Substitutions in a nanobody against ComK

The target was competence protein ComK from Salibacterium salarium.

Target sequence: MERGLLEDVQDKYVVVTETKALVPVFDIEIRTMIYETNRRIIFSRQTPLEIMKAACLDGGASMNGRIDYVRDIIGIYQRRPIPVNETEGIYAFPLLSQKDPANCWIFYSHVRKGLTDKNTGEGIVLFFDGQQLPVTVSSHRLKQQIFKTSHCKSVCESRVNRRLQYKNT

Starting nanobody, numbered sequentially along the chain: QVQLVESGGGLVQPGGRLRLSCAASGFTGIINLMQWYRQSPGTERELVAAILVLDDRTDYGDSVKGRFTISRDNAKTTVYLEMNSLKPEDTATYYCSAFASGYFYWGRGTQVTVSS

Backbone model:
Amino acid sequence: MERGLLEDVQDKYVVVTETKALVPVFDIEIRTMIYETNRRIIFSRQTPLEIMKAACLDGGASMNGRIDYVRDIIGIYQRRPIPVNETEGIYAFPLLSQKDPANCWIFYSHVRKGLTDKNTGEGIVLFFDGQQLPVTVSSHRLKQQIFKTSHCKSVCESRVNRRLQYKNT
Amino acid sequence: QVQLVESGGGLVQPGGRLRLSCAASGFTGIINLMQWYRQSPGTERELVAAILVLDDRTDYGDSVKGRFTISRDNAKTTVYLEMNSLKPEDTATYYCSAFASGYFYWGRGTQVTVSS
């Protein structure tokens, strides 16, 4: 199935490894604009948070459980990155509080780095495929979230490795 | 105040050309996506073309691929729709749309009529 910028609005969107970002839309019908690899833009009637909650369940645990793990085990207390599906390498971070309707979710594996818009000081996400996504938070906030998620991913992967080593001994 | 102002519509013969313009003003944030829609009386609004402003990446509806081209100026405040090989089926009101800061904004539209 070919996909592009002019895709139909979907009732439900399933997060995949190609998912790069969930951007809120304040419209009566459309609630999320989704960025995927290969220059794909998809619209969904679900909010970004609804999509995230479903993705976490598909990955084997509730979003709230993953939030607790990040807080209590990893030690990140605000705007927490979410290990959505560790097996598939899917980690996402918010730019604002997850309850904020303006919040975006950015999928870490696709992020090359955060850039600064010279005119506004706001952040721009540069993805590895060269696509740029402007965001409505400062570049400082964006870069903080990228660093937090890098740490979250490292801790999650380190704990899996220790468990496998203990099993084999 | 946020405004999108379309221009360039008019009456043209089949096979003809038109260039539509959409001037954006009053935006405080970066415009992410700009689009052209069209609507004929008694039909639903149809997405014609789209451009991701920072990337200059474009896409088109199947009915206009190869005939229409969306582009923007260097200041990223004006978007164009070059319409070639026009057909009677292209007769519609054409609307500009911009997505910025979570909202879609709409212009008032410009009429394109393709008739002998």
């Amino acid at each position: 199935m070919e996909r592009g910028l002019l895709e139909d609005v979907q009732d439900k969107y399933v997060v995949v490894t190609e998912t790069k970002a969930l951007v809120p839309v304040f419209d009566i019908e459309i609630r999320t604009m989704i960025y995927e690899t290969n220059r794909r833009i998809i619209f969904s009637r679900q909010t970004p948070l609804e999509i995230m909650k479903a993705a976490c369940l598909d990955g084997g645990a509730s979003m709230n459980g993953r939030i607790d793990y990040v807080r209590d085990i990893i030690g990140i207390y605000q705007r927490r990155p979410i290990p959505v599906n560790e097996t598939e390498g899917i980690y996402a971070f918010p730019l604002l509080s997850q309850k904020d309707p303006a919040n975006c979710w950015i999928f870490y594996s696709h992020v090359r780095k955060g850039l600064t818009d010279k005119n506004t000081g706001e952040g721009i996400v540069l993805f590895f495929d060269g696509q740029q996504l402007p965001v409505t938070v400062s570049s400082h906030r964006l870069k903080q979230q990228i660093f937090k998620t890098s740490h979250c991913k490292s801790v999650c992967e380190s704990r899996v490795n220790r468990r496998l080593q203990y099993k084999n001994t | 105040q946020v405004q999108l102002v379309e221009s360039g519509g008019g009456l043209v013969q089949p096979g003809g050309r038109l260039r539509l313009s959409c001037a954006a003003s009053g935006f405080t944030g970066i415009i992410n996506l700009m689009q052209w829609y069209r609507q004929s009386p008694g039909t639903e609004r149809e997405l014609v073309a789209a451009i991701l402003v920072l990337d200059d990446r474009t896409d088109y509806g199947d009915s206009v691929k190869g005939r229409f081209t969306i582009s923007r100026d260097n200041a990223k405040t004006t978007v164009y729709l070059e319409m070639n090989s026009l057909k009677p089926e292209d007769t519609a009101t054409y609307y500009c749309s911009a997505f910025a800061s979570g909202y879609f904004y709409w212009g008032r539209g410009t009429q394109v009529t393709v008739s002998s």

All structures and binding outcomes described here were computed by a model, and none was measured.

The first mutant combined Ile30Thr, Arg57Tyr, Ser101Gly and Tyr103Arg. Predicted affinity decreased relative to the starting design, which remained the reference. There, Ile30 in CDR1 lay against target Asp117 and Pro134, Arg57 in CDR2 against target Arg39, and Tyr103 in CDR3 against target Phe26, while Ser101 only grazed the surface. The mutant could not be placed reliably, so the cause was unclear.

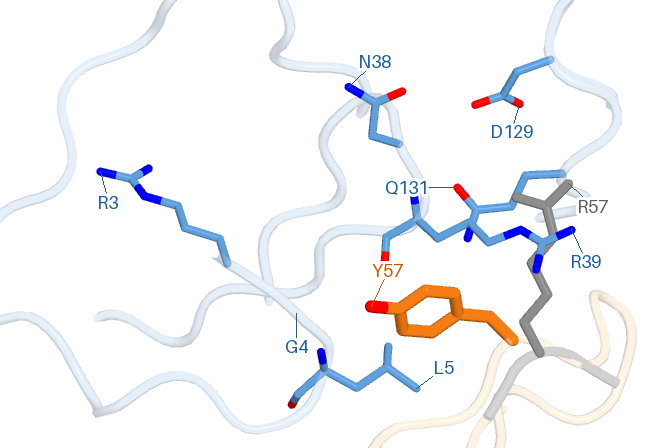
Arg57Tyr overlaid on the earlier pose near target Arg39, with the old side chain gray, the new one orange and target residues blue. Here and below, any dashes link polar atoms that lie close in one sampled model; the description keeps to bonds found in a majority of the models.

Asn32Val, alone in CDR1, increased predicted affinity and gave the new reference. Asn32 had hydrogen-bonded to target Tyr35 and touched target Pro134, and valine kept only the proline contact. Binder Ile30 also lost target Asp117, and binder Leu54 lost target Gln132. The contacts did not explain the gain, though a small nonpolar group may be cheaper to bury beside proline than an amide.

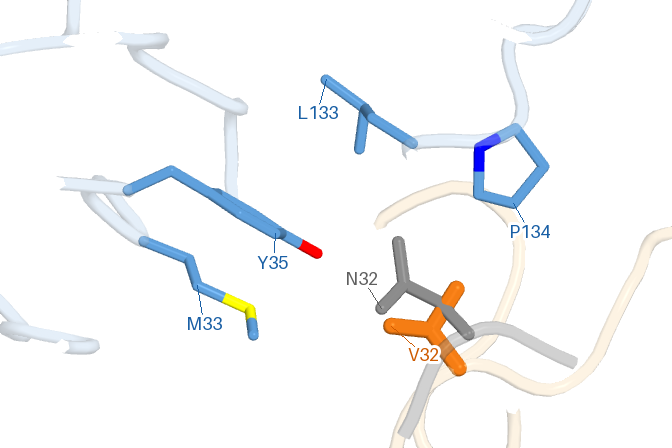
Asn32Val with target Tyr35 and Pro134.

A mutant with Ile30Leu, Leu33Ala, Leu52Phe and Tyr103Phe was expected to be a much weaker binder. In the reference, Leu52 in CDR2 rested on target Leu5 and Ile41, and Leu33 in CDR1 brushed target Leu5 and Phe43. All the replacements were nonpolar, so altered shape was a plausible cause, but no dependable complex emerged to show it.

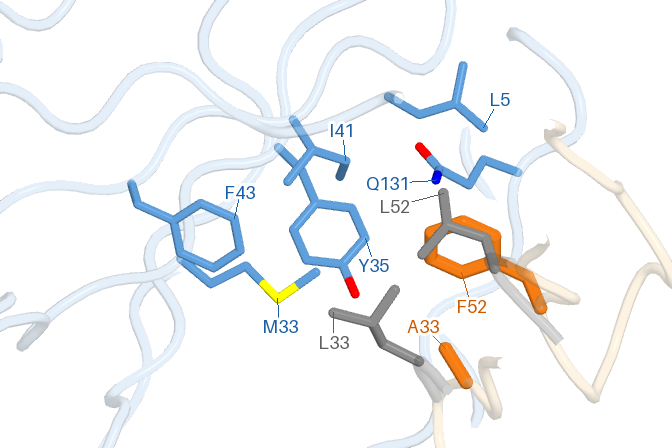
Leu52Phe and Leu33Ala near target Leu5, Ile41 and Phe43.

With Leu52Ile, Tyr103Lys and Phe104Leu, predicted affinity fell sharply. The binding position became uncertain. Two CDR3 rings had been removed, Tyr103 from target Phe26 and Phe104 from target Val25 and Phe43, which may have cost nonpolar contact, although the changed branching at binder position 52 could also have contributed.

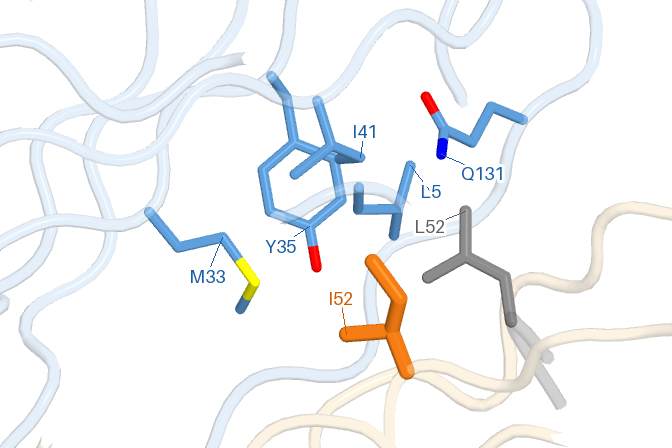
Leu52Ile near target Leu5 and Ile41.

Tyr103Arg by itself was expected to give a much weaker binder. It replaced the ring lying on target Phe26 with a flexible, charged chain, and the model found no convincing arrangement. This reference appeared to depend on the tyrosine.

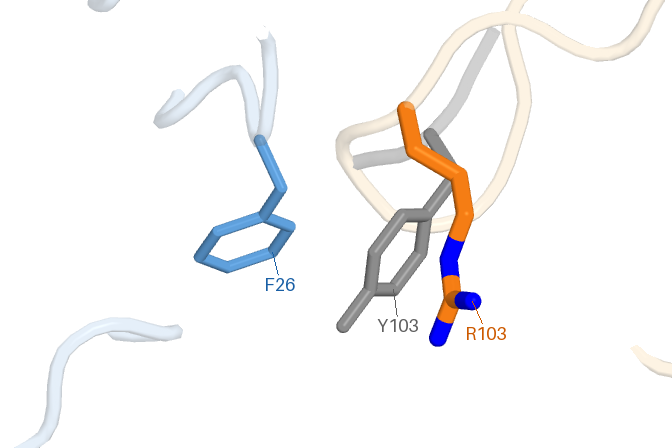
Tyr103Arg overlaid on the earlier pose beside target Phe26.

Predicted affinity decreased with Leu33Phe alone. The ring made fuller contact with target Phe43 than leucine had, but binder Asp55 lost its hydrogen bond to target Gln131. The added bulk may have disturbed the fit of neighbouring CDR2 in this background.

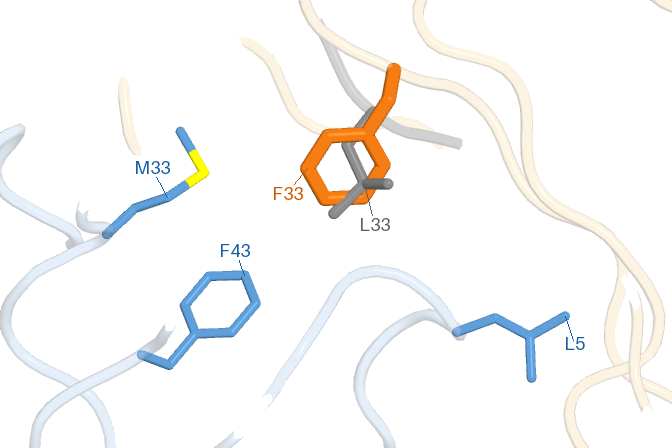
Leu33Phe with target Leu5, Met33 and Phe43.

Pairing Leu33Phe with Asp55Ser caused a large decrease in predicted affinity. In the reference, Asp55 in CDR2 formed a salt bridge with target Arg39 as well as the hydrogen bond to target Gln131, and neutral serine could not supply that charge. No reliable complex was obtained, but the steeper drop than with Leu33Phe alone suggested that the aspartate mattered.

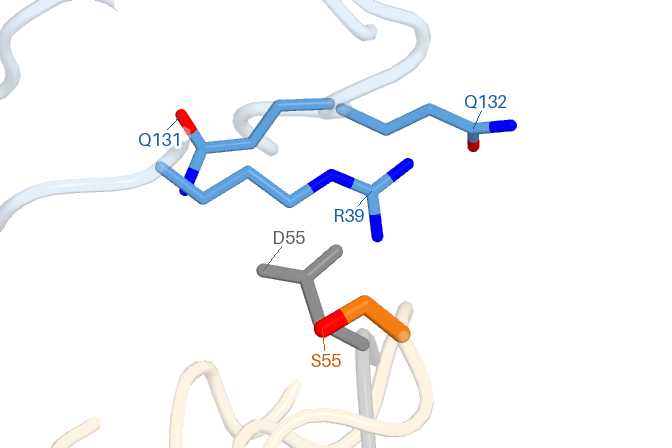
Asp55Ser near target Arg39, Gln131 and Gln132.

The mutant carrying Gly29Ser, Leu52Trp and Tyr103Arg was expected to be a stronger binder, and it became the reference. Trp52 kept target Ile41, gave up target Leu5 and reached target Met33 and Tyr35, a largely nonpolar patch suited to a broad indole ring. Arg103 lay on target Phe26, and Ser29 in CDR1 made no lasting contact.

The nanobody also shifted. Its Ile30 and Leu54 regained their lost contacts, and its Arg57 came close to the like charge of target Arg39. Its Leu47, Ala50 and Asp55 lost contacts with target Leu6, Leu5 and Gln131, respectively. Since Tyr103Arg alone had been unfavorable, its partners evidently offset or changed its effect, with tryptophan the likelier contributor.

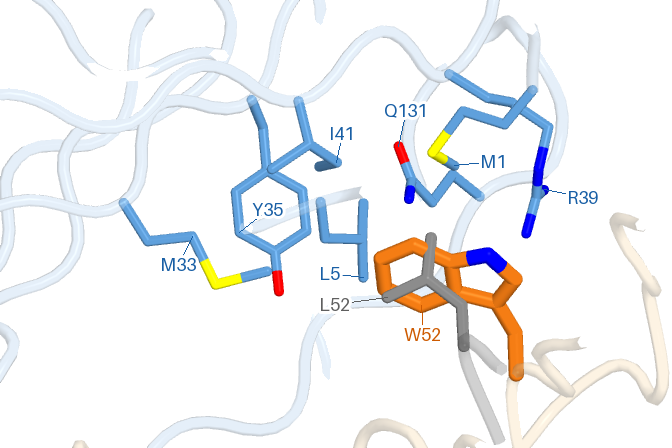
Leu52Trp with target Met33, Tyr35 and Ile41.

Leu33Phe together with Ser101Ala raised predicted affinity, and both were carried forward. Binder Leu33 had no persistent contact in the shifted pose, whereas Phe33 reached target Leu5 and Met33. Ala101, like the serine, only skimmed target Phe26. The shift may have opened room for a ring that had been unfavorable earlier, though a contribution from alanine was not excluded.

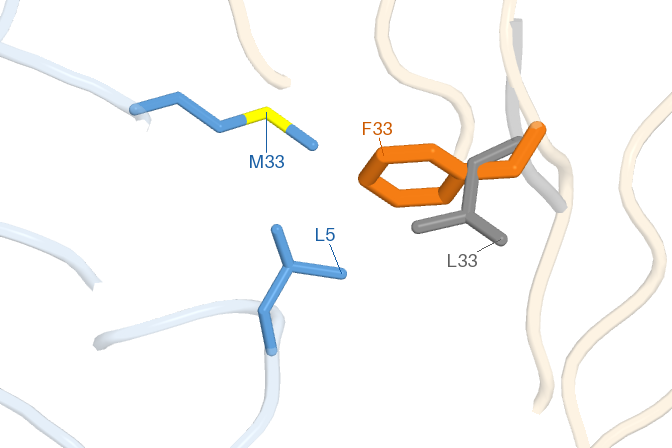
Leu33Phe with target Leu5 and Met33.

A much weaker binder was expected from Phe33Tyr, Arg57Ser, Arg103Lys and Phe104Gly. These added a hydroxyl to the ring facing target Leu5 and Met33 and removed the ring covering target Gly4, Val25 and Phe43. Either could have outweighed any relief of repulsion at target Arg39, but the mutant's placement was too uncertain to tell.

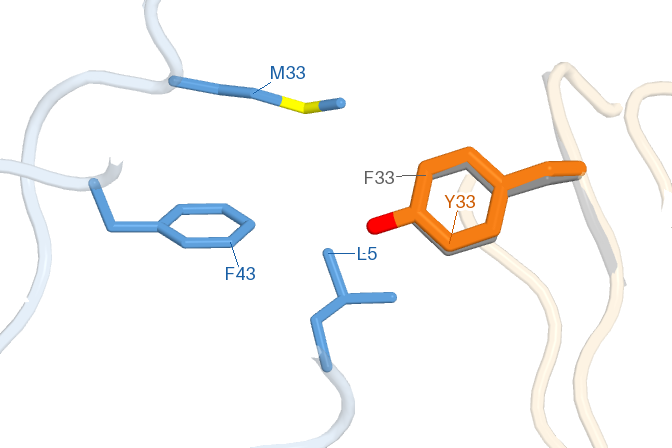
Phe33Tyr overlaid on the earlier pose near target Leu5, Met33 and Phe43.

Phe33Trp, Leu54Tyr and Arg57Gln lowered predicted affinity. Binder Trp33 kept target Met33 but lost target Leu5. Tyr54 in CDR2 stayed on target Ile124 and Pro134 and traded target Gln132 for a hydrogen bond to target Asp117, which binder Ile30 no longer touched. Gln57 met target Arg39 without repulsion. The larger rings may have fitted poorly enough to cancel the polar gains.

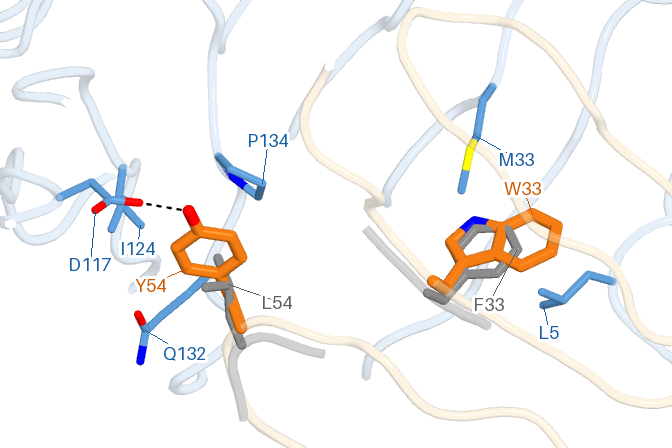
Leu54Tyr and Phe33Trp with target Leu5, Met33, Asp117, Ile124 and Pro134.

For Phe33Lys with Phe104Leu, predicted affinity dropped steeply. No trustworthy complex was modelled. Lysine would bring a charge to the nonpolar site at target Leu5 and Met33, and leucine would offer less surface to target Val25 and Phe43, so both were plausible causes.

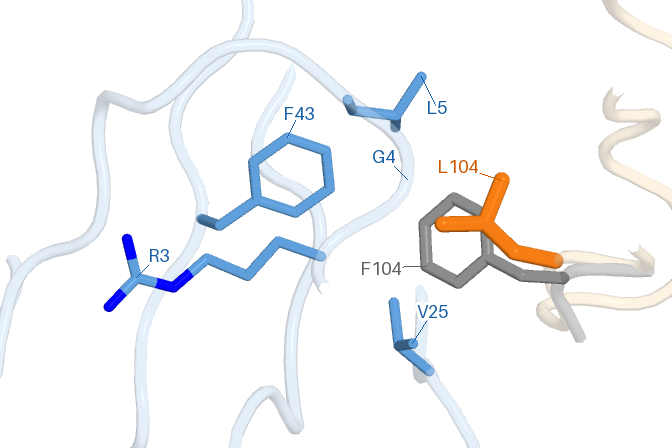
Phe104Leu overlaid on the earlier pose near target Val25 and Phe43.

Arg57Lys, Phe99Tyr and Gly102Ser were expected to make a far weaker binder. In the reference CDR3, Phe99 sat against target Val25 and Met33, and Gly102 formed a backbone-to-backbone hydrogen bond with target Phe26. A buried hydroxyl or the loss of glycine's backbone freedom might have upset this loop, while lysine retained the positive charge near target Arg39. Without a settled structure, these remained guesses.

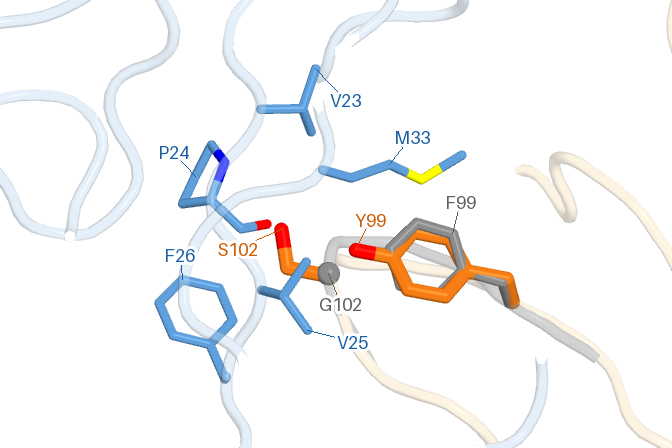
Phe99Tyr and Gly102Ser overlaid on the earlier pose near target Val25, Phe26 and Met33.

Predicted affinity increased with Ile30Thr, Val53Ile, Asp56Gly and Arg57Gly, and this mutant became the reference. Thr30 kept target Pro134 but not Asp117, and binder positions 53 and 56 had no stable contact before or after. Gly57 scarcely reached target Arg39, so the like-charge pairing disappeared, and binder Asp55 gained contact with target Gln132, including a hydrogen bond to its backbone. Less repulsion and a more pliable CDR2 may have helped, but no substitution was isolated.

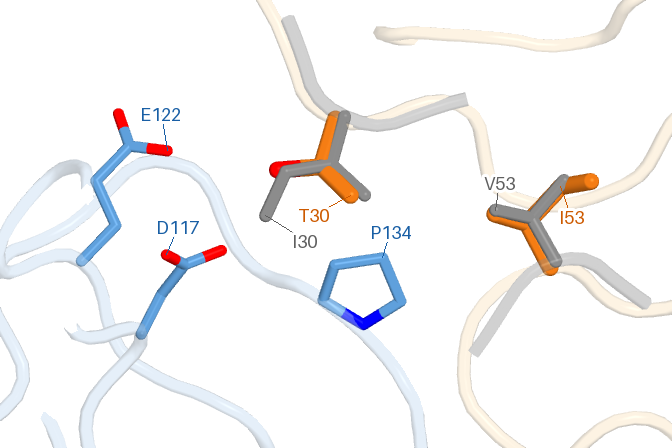
Ile30Thr and Val53Ile, with target Asp117, Glu122 and Pro134.

The combination of Val32Gln, Ala101Gly and Phe104Gly was expected to be a much weaker binder. Gln32 still touched target Pro134, and Gly101 still grazed target Phe26. Gly104, however, lost the ring's contacts with target Met1 and Phe43, and the binder's framework Tyr37 no longer rested on target Gly4. The missing ring was the most visible explanation, though returning an amide to binder position 32 may have added to the loss.

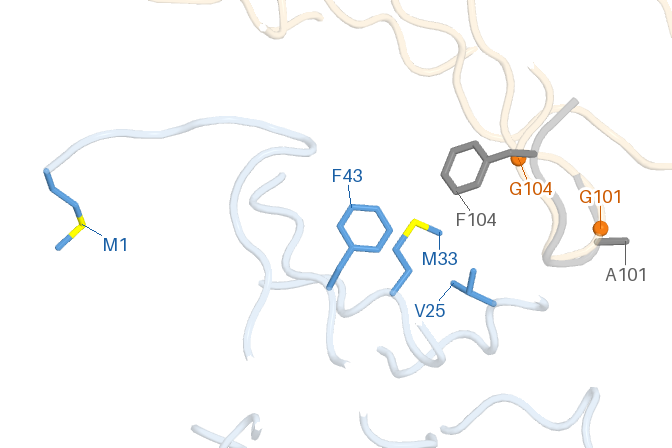
Phe104Gly and Ala101Gly, with target Met1, Val25, Met33 and Phe43.

A large fall in predicted affinity followed Trp52Glu, Leu54Thr, Asp55Gln and Gly57Glu, all in CDR2. The model could not position this mutant with confidence. It put a charge where tryptophan had covered target Tyr35 and Ile41, shrank the side chain on target Ile124 and Pro134, and neutralized the salt-bridge partner of target Arg39. The new glutamates apparently did not compensate.

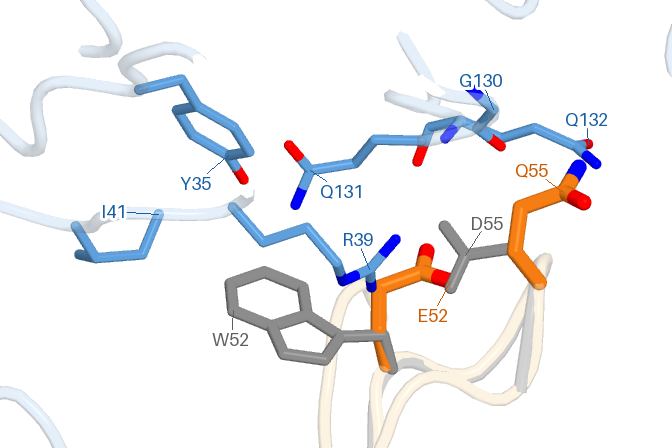
Trp52Glu and Asp55Gln overlaid on the earlier pose near target Tyr35, Arg39, Ile41 and Gln132.

Thr30Val with Asp55Glu decreased predicted affinity. Val30 kept target Pro134 and added target Asp117. Glu55 touched target Gln131 but lost both the salt bridge to target Arg39 and the hydrogen bond to the backbone of target Gln132. The charge was unchanged, so the extra methylene probably misplaced the carboxylate.

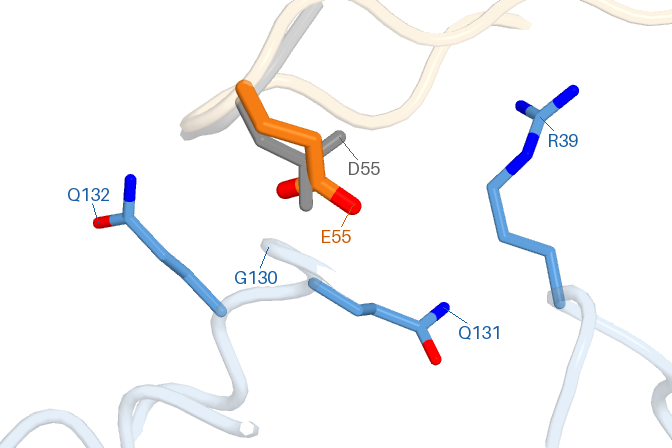
Asp55Glu with target Arg39, Gln131 and Gln132.

The best design overall was the reference carrying Gly29Ser, Ile30Thr, Asn32Val, Leu33Phe, Leu52Trp, Val53Ile, Asp56Gly, Arg57Gly, Ser101Ala and Tyr103Arg. It was expected to be a much stronger binder than the start, and its interface was modelled with confidence.

Final sequence: QVQLVESGGGLVQPGGRLRLSCAASGFTSTIVFMQWYRQSPGTERELVAAIWILDGGTDYGDSVKGRFTISRDNAKTTVYLEMNSLKPEDTATYYCSAFAAGRFYWGRGTQVTVSS

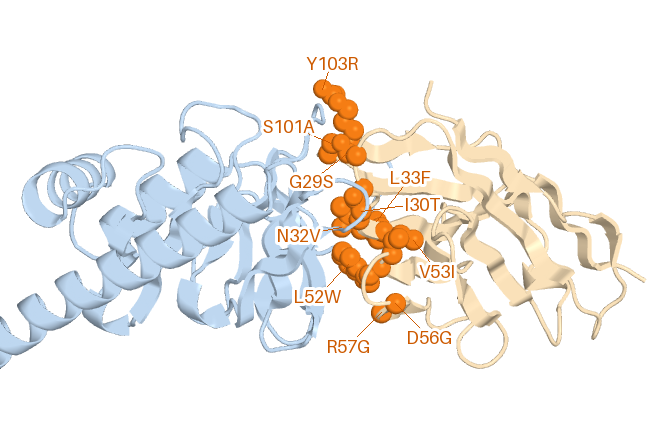
The whole final complex, with the target pale blue, the binder pale orange and side chains that differ from the start as orange spheres.

The predictions favored a binder that covered ComK's nonpolar strand residues with aromatic rings: Trp52 on target Tyr35 and Ile41, Phe99 on target Val25 and Met33, and Phe104 on target Met1 and Phe43. Binder Phe33 on target Met33, and Arg103 on target Phe26, were favored only in designs containing Trp52. Around target Pro134, the preferred binder side chains were modest in size: Thr30, Val32 and Leu54. The main polar anchors were binder Asp55, bridging to target Arg39 and the Gln132 backbone, and binder Gly102, bonded to the backbone of target Phe26. Framework Tyr37, Arg45, Leu47 and Trp106 held the target's N-terminal loop, with Arg45 pairing with target Glu2.

The predictions argued against shrinking binder Phe104, lengthening or neutralizing binder Asp55, placing polar or charged groups on the nonpolar patch, and keeping a positive charge beside target Arg39. Most of this evidence came from combined substitutions, so it supported the overall pattern more firmly than any single position.